# A nanobody against a STAS domain

The target is a STAS domain-containing protein from Shewanellaceae.

Target sequence, possibly one domain of the protein: MAEFQNYNNYCKVTGRLARQDVVTLWPKQDTLLAAEVELMDLSALEFIDSSGIAFLFHLVEQQQQANKPLKLINPAEQLQPLIALYNLQTLFSEA

Starting nanobody, numbered sequentially rather than by an antibody scheme: QVQLVESGGGLVQAGDSLRLSCAASGRTSRFALMGWFRQALGKEREFVAVILWSGGSTYYTDSVKGRFTISRDNAKNTVYLQMNSLKPEDTAVYYCARGSGFPDEDTYYPEEFFYWGQGTQVTVSS

Folding the sequences together gives this model.
Amino acid sequence: MAEFQNYNNYCKVTGRLARQDVVTLWPKQDTLLAAEVELMDLSALEFIDSSGIAFLFHLVEQQQQANKPLKLINPAEQLQPLIALYNLQTLFSEA
Amino acid sequence: QVQLVESGGGLVQAGDSLRLSCAASGRTSRFALMGWFRQALGKEREFVAVILWSGGSTYYTDSVKGRFTISRDNAKNTVYLQMNSLKPEDTAVYYCARGSGFPDEDTYYPEEFFYWGQGTQVTVSS
Repeated sequence: MAEFQNYNNYCKVTGRLARQDVVTLWPKQDTLLAAEVELMDLSALEFIDSSGIAFLFHLVEQQQQANKPLKLINPAEQLQPLIALYNLQTLFSEA
Repeated sequence: QVQLVESGGGLVQAGDSLRLSCAASGRTSRFALMGWFRQALGKEREFVAVILWSGGSTYYTDSVKGRFTISRDNAKNTVYLQMNSLKPEDTAVYYCARGSGFPDEDTYYPEEFFYWGQGTQVTVSS
């Protein structure tokens, strides 16, 4: 299951983020990110599927609605087809 | 604080049409996956149709393809299920649900949906 490691304005996401992991993480979603986090780093993810991506984008939108801009960085190559398919390039920032 | 309220259920005859509505309130998201599930007496709750809140991509269980249409009206925060050519086998309580994901899977499970309505009964007599 994925872990969210917060360092000031930076959150490193590690481990596995698939359908069943999202089910486990959803009830505690409000506790995953520290208040000052502005970037989520995906470089340490071992696995992610479309459900995991949707969860991360849900978190980005939730923060945007609270006027706390949040961007994703360092998507793995396996995410590129999903990013292209759903036209999600604007949710990512260069690190 | 997401709330879902279904309406539009009733008693109809085989071959009839019926339209279900699901009014949503609370937080919105482009990546909300809205869906309809149904539960017949003595059976497990089963997937019927899903729709991505933004963009309108959809997916249906095989037994309803060509007969049921899921749609959304984002201005009213409402999801619809148009059910045509109803069969007695469609008799069930129909639930609106909200989860997270994309309509790119072969099936969907109730555990993947985090907000549920109260259900609305649809009864199709022969």

All structures and shifts in binding described here are computed predictions, and none has been checked by experiment.

## CDR1 and the target helix around E61

The variant F31S underperforms the starting design in silico. In the binder's CDR1, F31 rests against target F57, E61, L88 and L91, a largely hydrophobic patch. With serine there, the nanobody cannot be placed reliably on the target, which suggests that the ring is an anchor that a small polar side chain cannot replace. The starting design remains the incumbent, the best design so far.

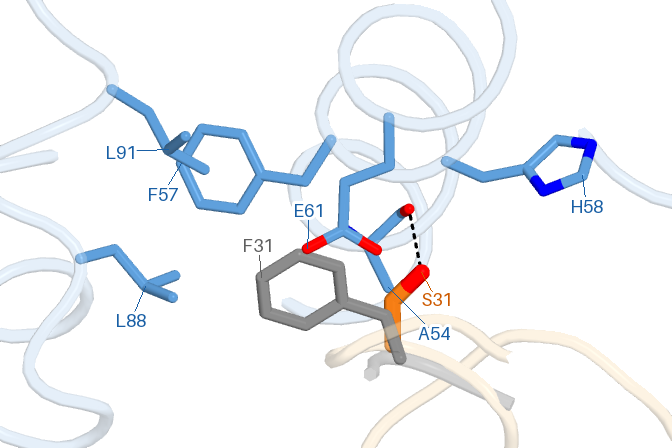
F31S beside target F57, E61, L88 and L91, with the old side chain in gray, the new one in orange and target residues in blue. Throughout, dashed lines are the polar contacts of just the one model drawn; the text goes by what most predictions agree on, which may be fewer bonds.

T28V+Y108L is predicted to destabilize the complex. Binder T28 has a backbone hydrogen bond to target Q65, and Y108 in CDR3 grazes target R19; neither replacement holds a steady contact. A few contacts form elsewhere, but binder D104 loses its hydrogen bond to target S50, and binder E105 its salt bridge to target R19. Either change could be responsible, and both are dropped.

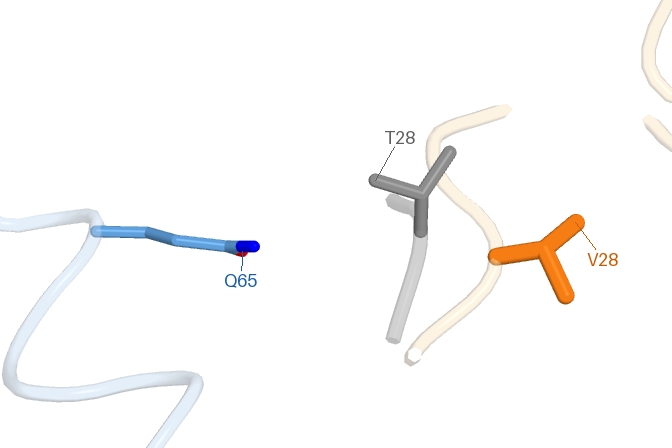
T28V beside target Q65.

## The surface from target W26 to Q65

S100V outperforms the incumbent in silico. Serine at this CDR3 position lies against target W26, while valine reaches both W26 and H58. Its branched, nonpolar side chain probably fills the space by these two rings better than a small hydroxyl does. Although binder T28 loses its backbone hydrogen bond to target Q65, the variant becomes the incumbent.

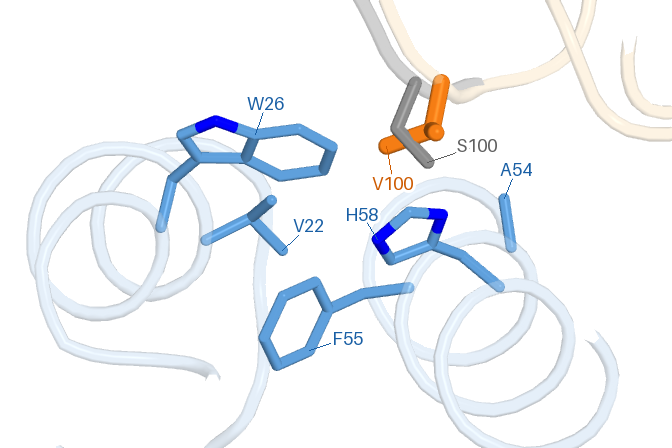
S100V among target V22, W26, F55 and H58.

R27K leaves predicted stability about the same. In the incumbent, binder R27 leans on target Q65, whereas lysine keeps the positive charge but finds no lasting partner. That contact appears to be worth little, and the incumbent stands.

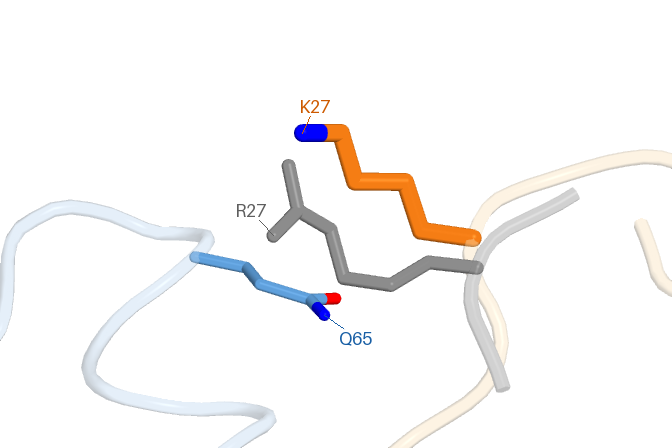
R27K beside target Q65.

The variant V100P+F114Y is expected to be a weaker binder. Proline keeps target W26 but exchanges H58 for V22. Tyrosine, also in CDR3, retains the contact of F114 with target W26 and adds target P27 and a hydrogen bond to the backbone of V23. The nanobody shifts, gaining CDR1 hydrogen bonds to target Q62 and Q65 while binder F102 leaves target S50, A54 and Y86. The lost packing may outweigh the new bonds, and neither change is kept.

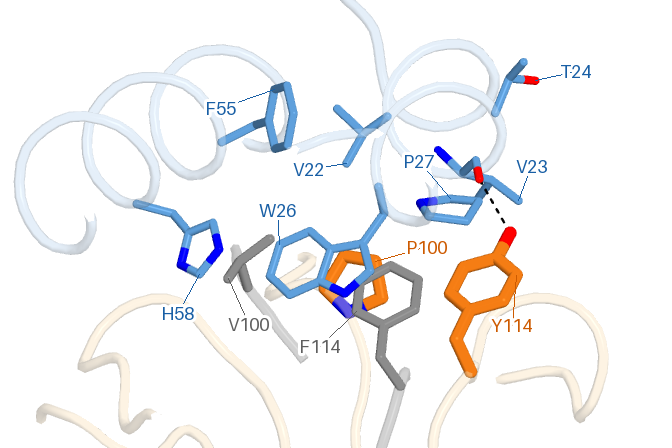
V100P+F114Y with target V22, V23, W26, P27 and H58.

## Around target R19, S50 and Y86

R27K+E105Y is predicted to stabilize the complex. Binder K27 only brushes target Q65. In CDR3, Y105 gives up glutamate's salt bridge to target R19 but still lies against that residue, and it forms hydrogen bonds to target D49, S50 and S51. Binder Y109 also settles against R19. Tyrosine offers both a flat face for arginine and a hydroxyl for polar neighbors. Since R27K alone is neutral, E105Y is the likelier source of the gain, though the two may act together. Both are carried forward.

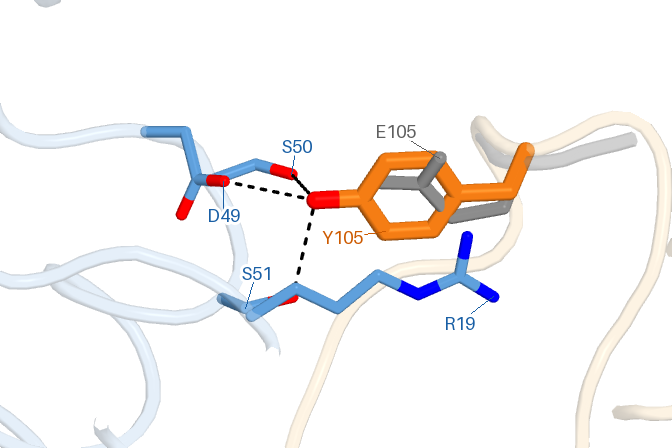
E105Y with target R19, D49, S50 and S51.

With S54L, the nanobody is expected to be a stronger binder. Serine at this CDR2 position has no stable contact, while leucine reaches target Y86, plausibly covering part of its ring with nonpolar surface. Some way off, binder R30 regains a salt bridge to target E61 seen in the starting design. This variant is the new incumbent.

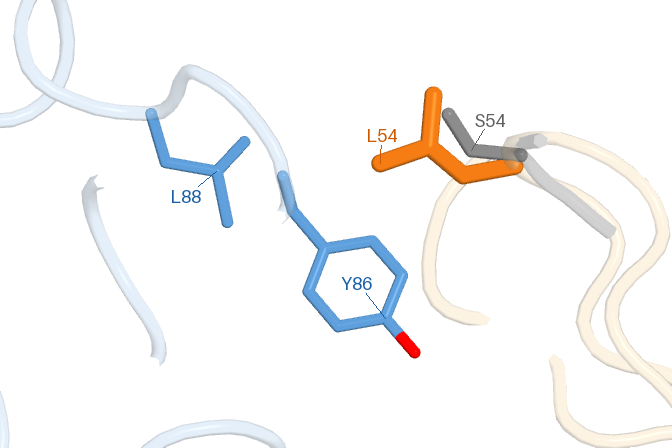
S54L beside target Y86 and L88.

E112Q underperforms in silico. Binder E112, in CDR3, lies along target R19 and forms a salt bridge with it. Glutamine preserves the packing and makes a hydrogen bond instead. Because the two side chains are nearly the same shape, the loss points to the value of the negative charge, and E112 stays.

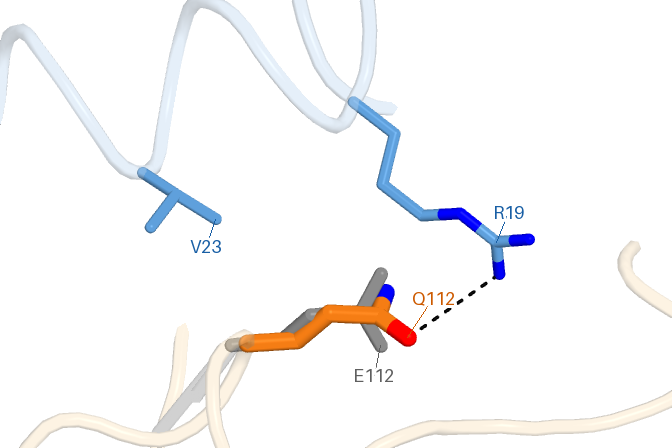
E112Q beside target R19 and V23.

F102Y is predicted to destabilize the complex severely. Binder F102, in CDR3, nestles among target S50, A54, F57, L82 and Y86, and tyrosine loses F57 and L82 from that set. Binder F31 also parts from target L91, and binder L52 from target Y86. The pocket probably has little room for a hydroxyl, which is also costly to bury without a partner. The change is discarded.

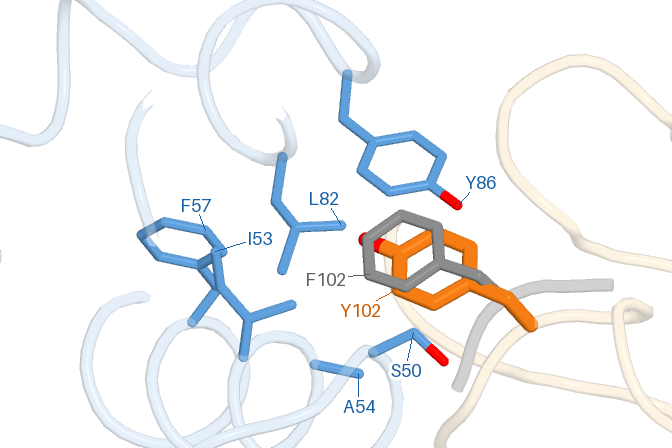
F102Y among target S50, A54, F57, L82 and Y86.

The variant P103Y is expected to be a much weaker binder. Proline makes only glancing contact with target Y86, while tyrosine meets target S50 and bonds to it through the backbone. Its binder neighbors F102 and D104 both lose S50, although F102 picks up target L88, and binder L52 loses target Y86. Proline's rigidity may hold CDR3 in shape, so a residue with little direct contact can still matter. P103 is retained.

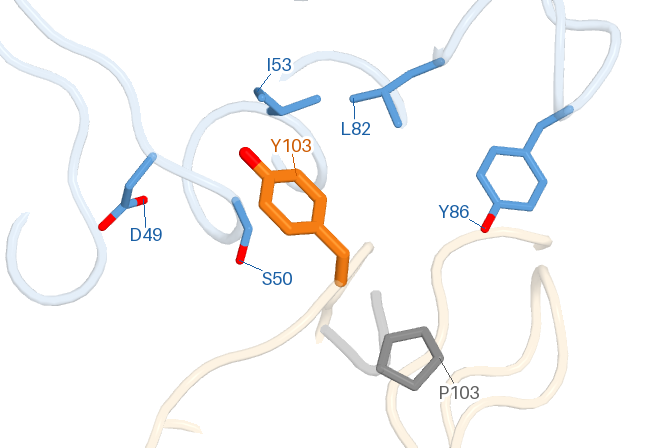
P103Y with target D49, S50, I53 and Y86.

F102V+F114M underperforms by a wide margin in silico. Valine merely skims target S50 and Y86 in the pocket that F102 fills, and methionine keeps target W26 but not V23. Binder contacts from F31 to target L91, L52 to target Y86 and Y105 to target D49 also disappear. Removing two rings probably leaves both sites poorly filled, but their shares of the loss cannot be separated. The incumbent is unchanged.

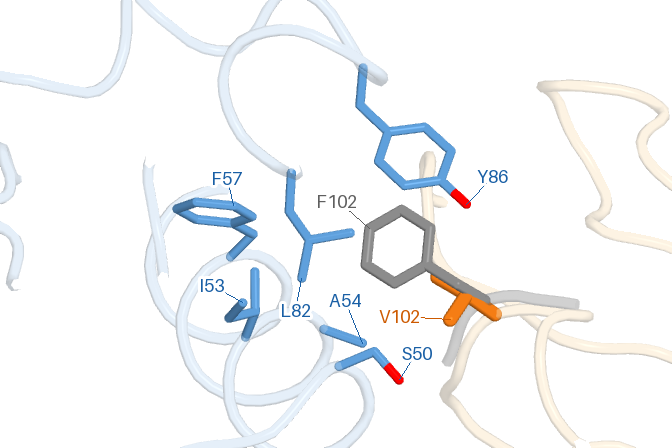
F102V among target S50, A54, F57, L82 and Y86.

Y105E performs about as well as the incumbent in silico. Restoring glutamate trades the hydrogen bonds to target D49, S50 and S51 for a salt bridge to target R19, and brings a like charge near D49. Binder Y109 and E112 no longer press against R19. The two arrangements seem roughly balanced here, so any earlier advantage of tyrosine may depend on the surrounding sequence. Y105 stays.

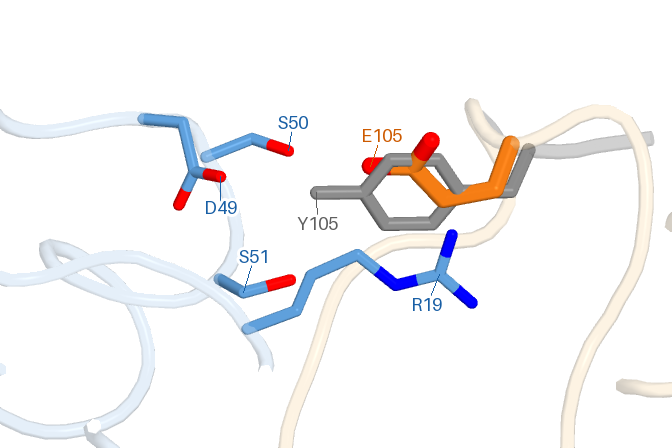
Y105E with target R19, D49, S50 and S51.

## Polar contacts across the binder's loops

R30K has no appreciable effect on predicted stability. Lysine keeps this CDR1 position's backbone hydrogen bond to target E61 but lacks arginine's salt bridge to it. That bridge appears dispensable, in contrast to the one from binder E112 to target R19. The incumbent keeps R30.

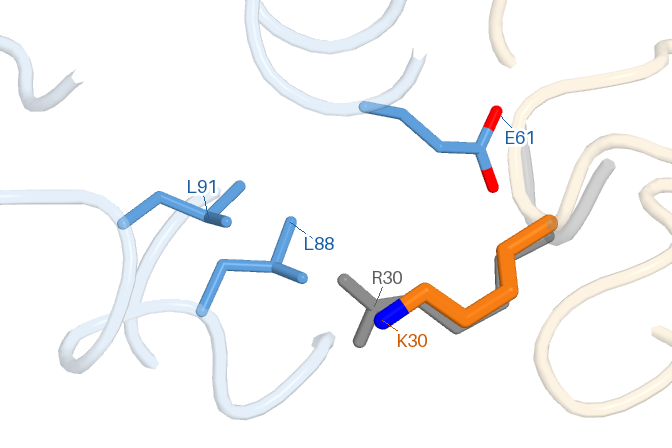
R30K beside target E61, L88 and L91.

S57D+Y105N is predicted to destabilize the complex. In CDR2, aspartate turns serine's faint contact with target Y86 into a hydrogen bond. Asparagine stays against target R19 and bonds to it, but lacks tyrosine's bonds to target D49, S50 and S51. Binder F102 gains target I53. Asparagine has neither tyrosine's reach nor glutamate's charge, which could explain the result, but the new aspartate could also carry a cost. Both changes are set aside.

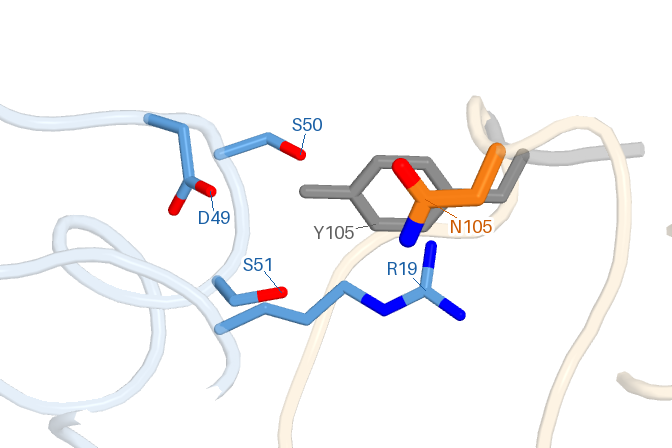
Y105N with target R19, D49, S50 and S51.

## The target helices bearing W26 and E61

With F114I, the nanobody is expected to be a far weaker binder. Phenylalanine spans target V23 and W26, whereas isoleucine touches only W26, and the adjacent binder Y115 loses its own contact with W26. A branched aliphatic side chain apparently cannot reproduce the fit of the flat ring, so F114 remains.

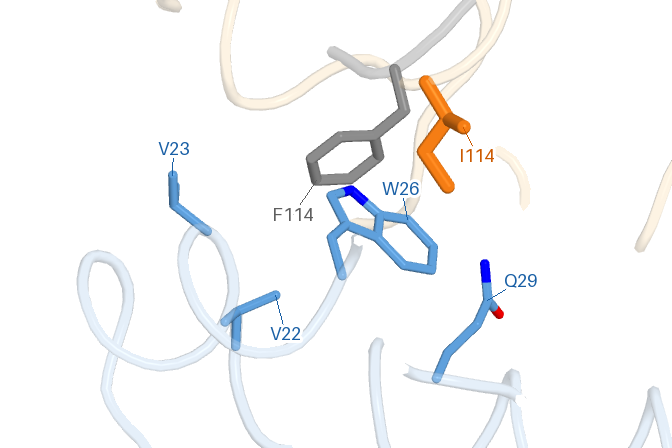
F114I beside target V22, V23, W26 and Q29.

S29H underperforms the incumbent in silico. Binder S29 forms a hydrogen bond to target E61. Histidine spreads over target E61, Q62 and Q65 and bonds to Q65 instead, while binder R30 loses its backbone bond to E61 and binder E112 its packing against target R19. The small serine probably lets CDR1 sit where both bonds to E61 can form, and it is kept.

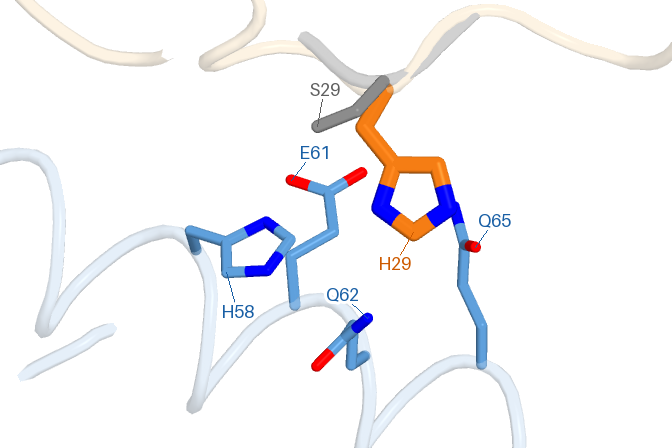
S29H with target H58, E61, Q62 and Q65.

The change F114L is predicted to destabilize the complex greatly. Leucine holds target W26 but moves from V23 to P27. Binder V100 gains target F55, yet binder F102 loses target F57 and L82, and binder Y105 its bond to target D49. Hydrophobicity alone seems insufficient at position 114, where an altered fit may disturb the rest of CDR3. The incumbent stands.

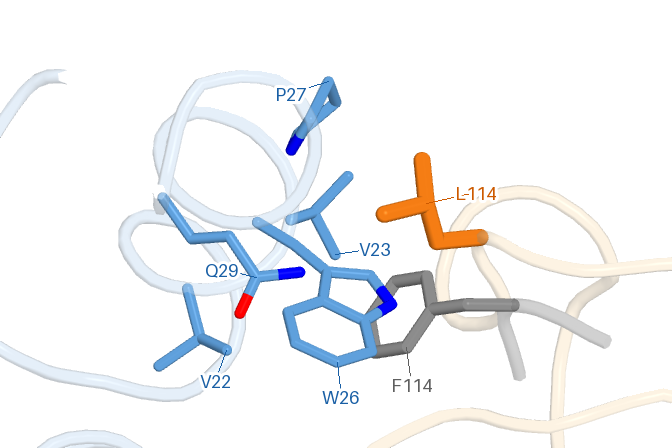
F114L beside target V23, W26 and P27.

L54F+F114W underperforms heavily in silico. Phenylalanine at binder position 54 loses leucine's contact with target Y86, and tryptophan lies against target V22 and W26 instead of V23 and W26. Binder F102 again withdraws from target F57 and L82. Either larger side chain may be too bulky for its site, and neither is adopted.

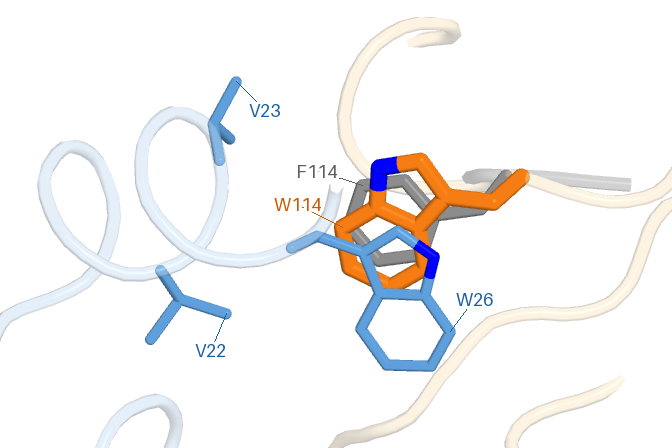
F114W beside target V22, V23 and W26.

## The interface as a whole

The best design is R27K+S54L+S100V+E105Y. It is expected to be a much stronger binder than the starting nanobody, and its interface is modelled with confidence.

Final sequence: QVQLVESGGGLVQAGDSLRLSCAASGKTSRFALMGWFRQALGKEREFVAVILWLGGSTYYTDSVKGRFTISRDNAKNTVYLQMNSLKPEDTAVYYCARGVGFPDYDTYYPEEFFYWGQGTQVTVSS

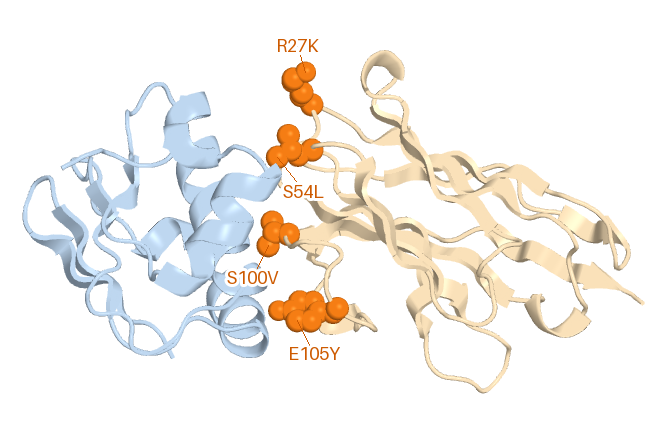
The whole final complex, with the target in pale blue, the binder in pale orange and the side chains that differ from the start as orange spheres.

The predictions favor a binder built on three phenylalanines: F31 against target F57, L88 and L91; F102 in the pocket lined by target A54, F57, L82 and Y86; and F114 across target V23 and W26. Beside these, they favor moderate nonpolar side chains over serine, with V100 against target W26 and H58, and L54 against target Y86. Proline is preferred to tyrosine at binder position 103, probably for the shape it gives the loop.

Among polar contacts, they favor a negative charge at binder position 112, facing target R19, and a small hydrogen-bonding residue at 29, facing target E61. There is more freedom at binder positions 27 and 30, which accept arginine or lysine, and at 105, where tyrosine and glutamate are comparable in the final sequence.

The changes to avoid, by these predictions, are those that shrink, enlarge or add a hydroxyl to the three phenylalanines, neutralize E112, or gain peripheral hydrogen bonds while loosening F102 in its pocket.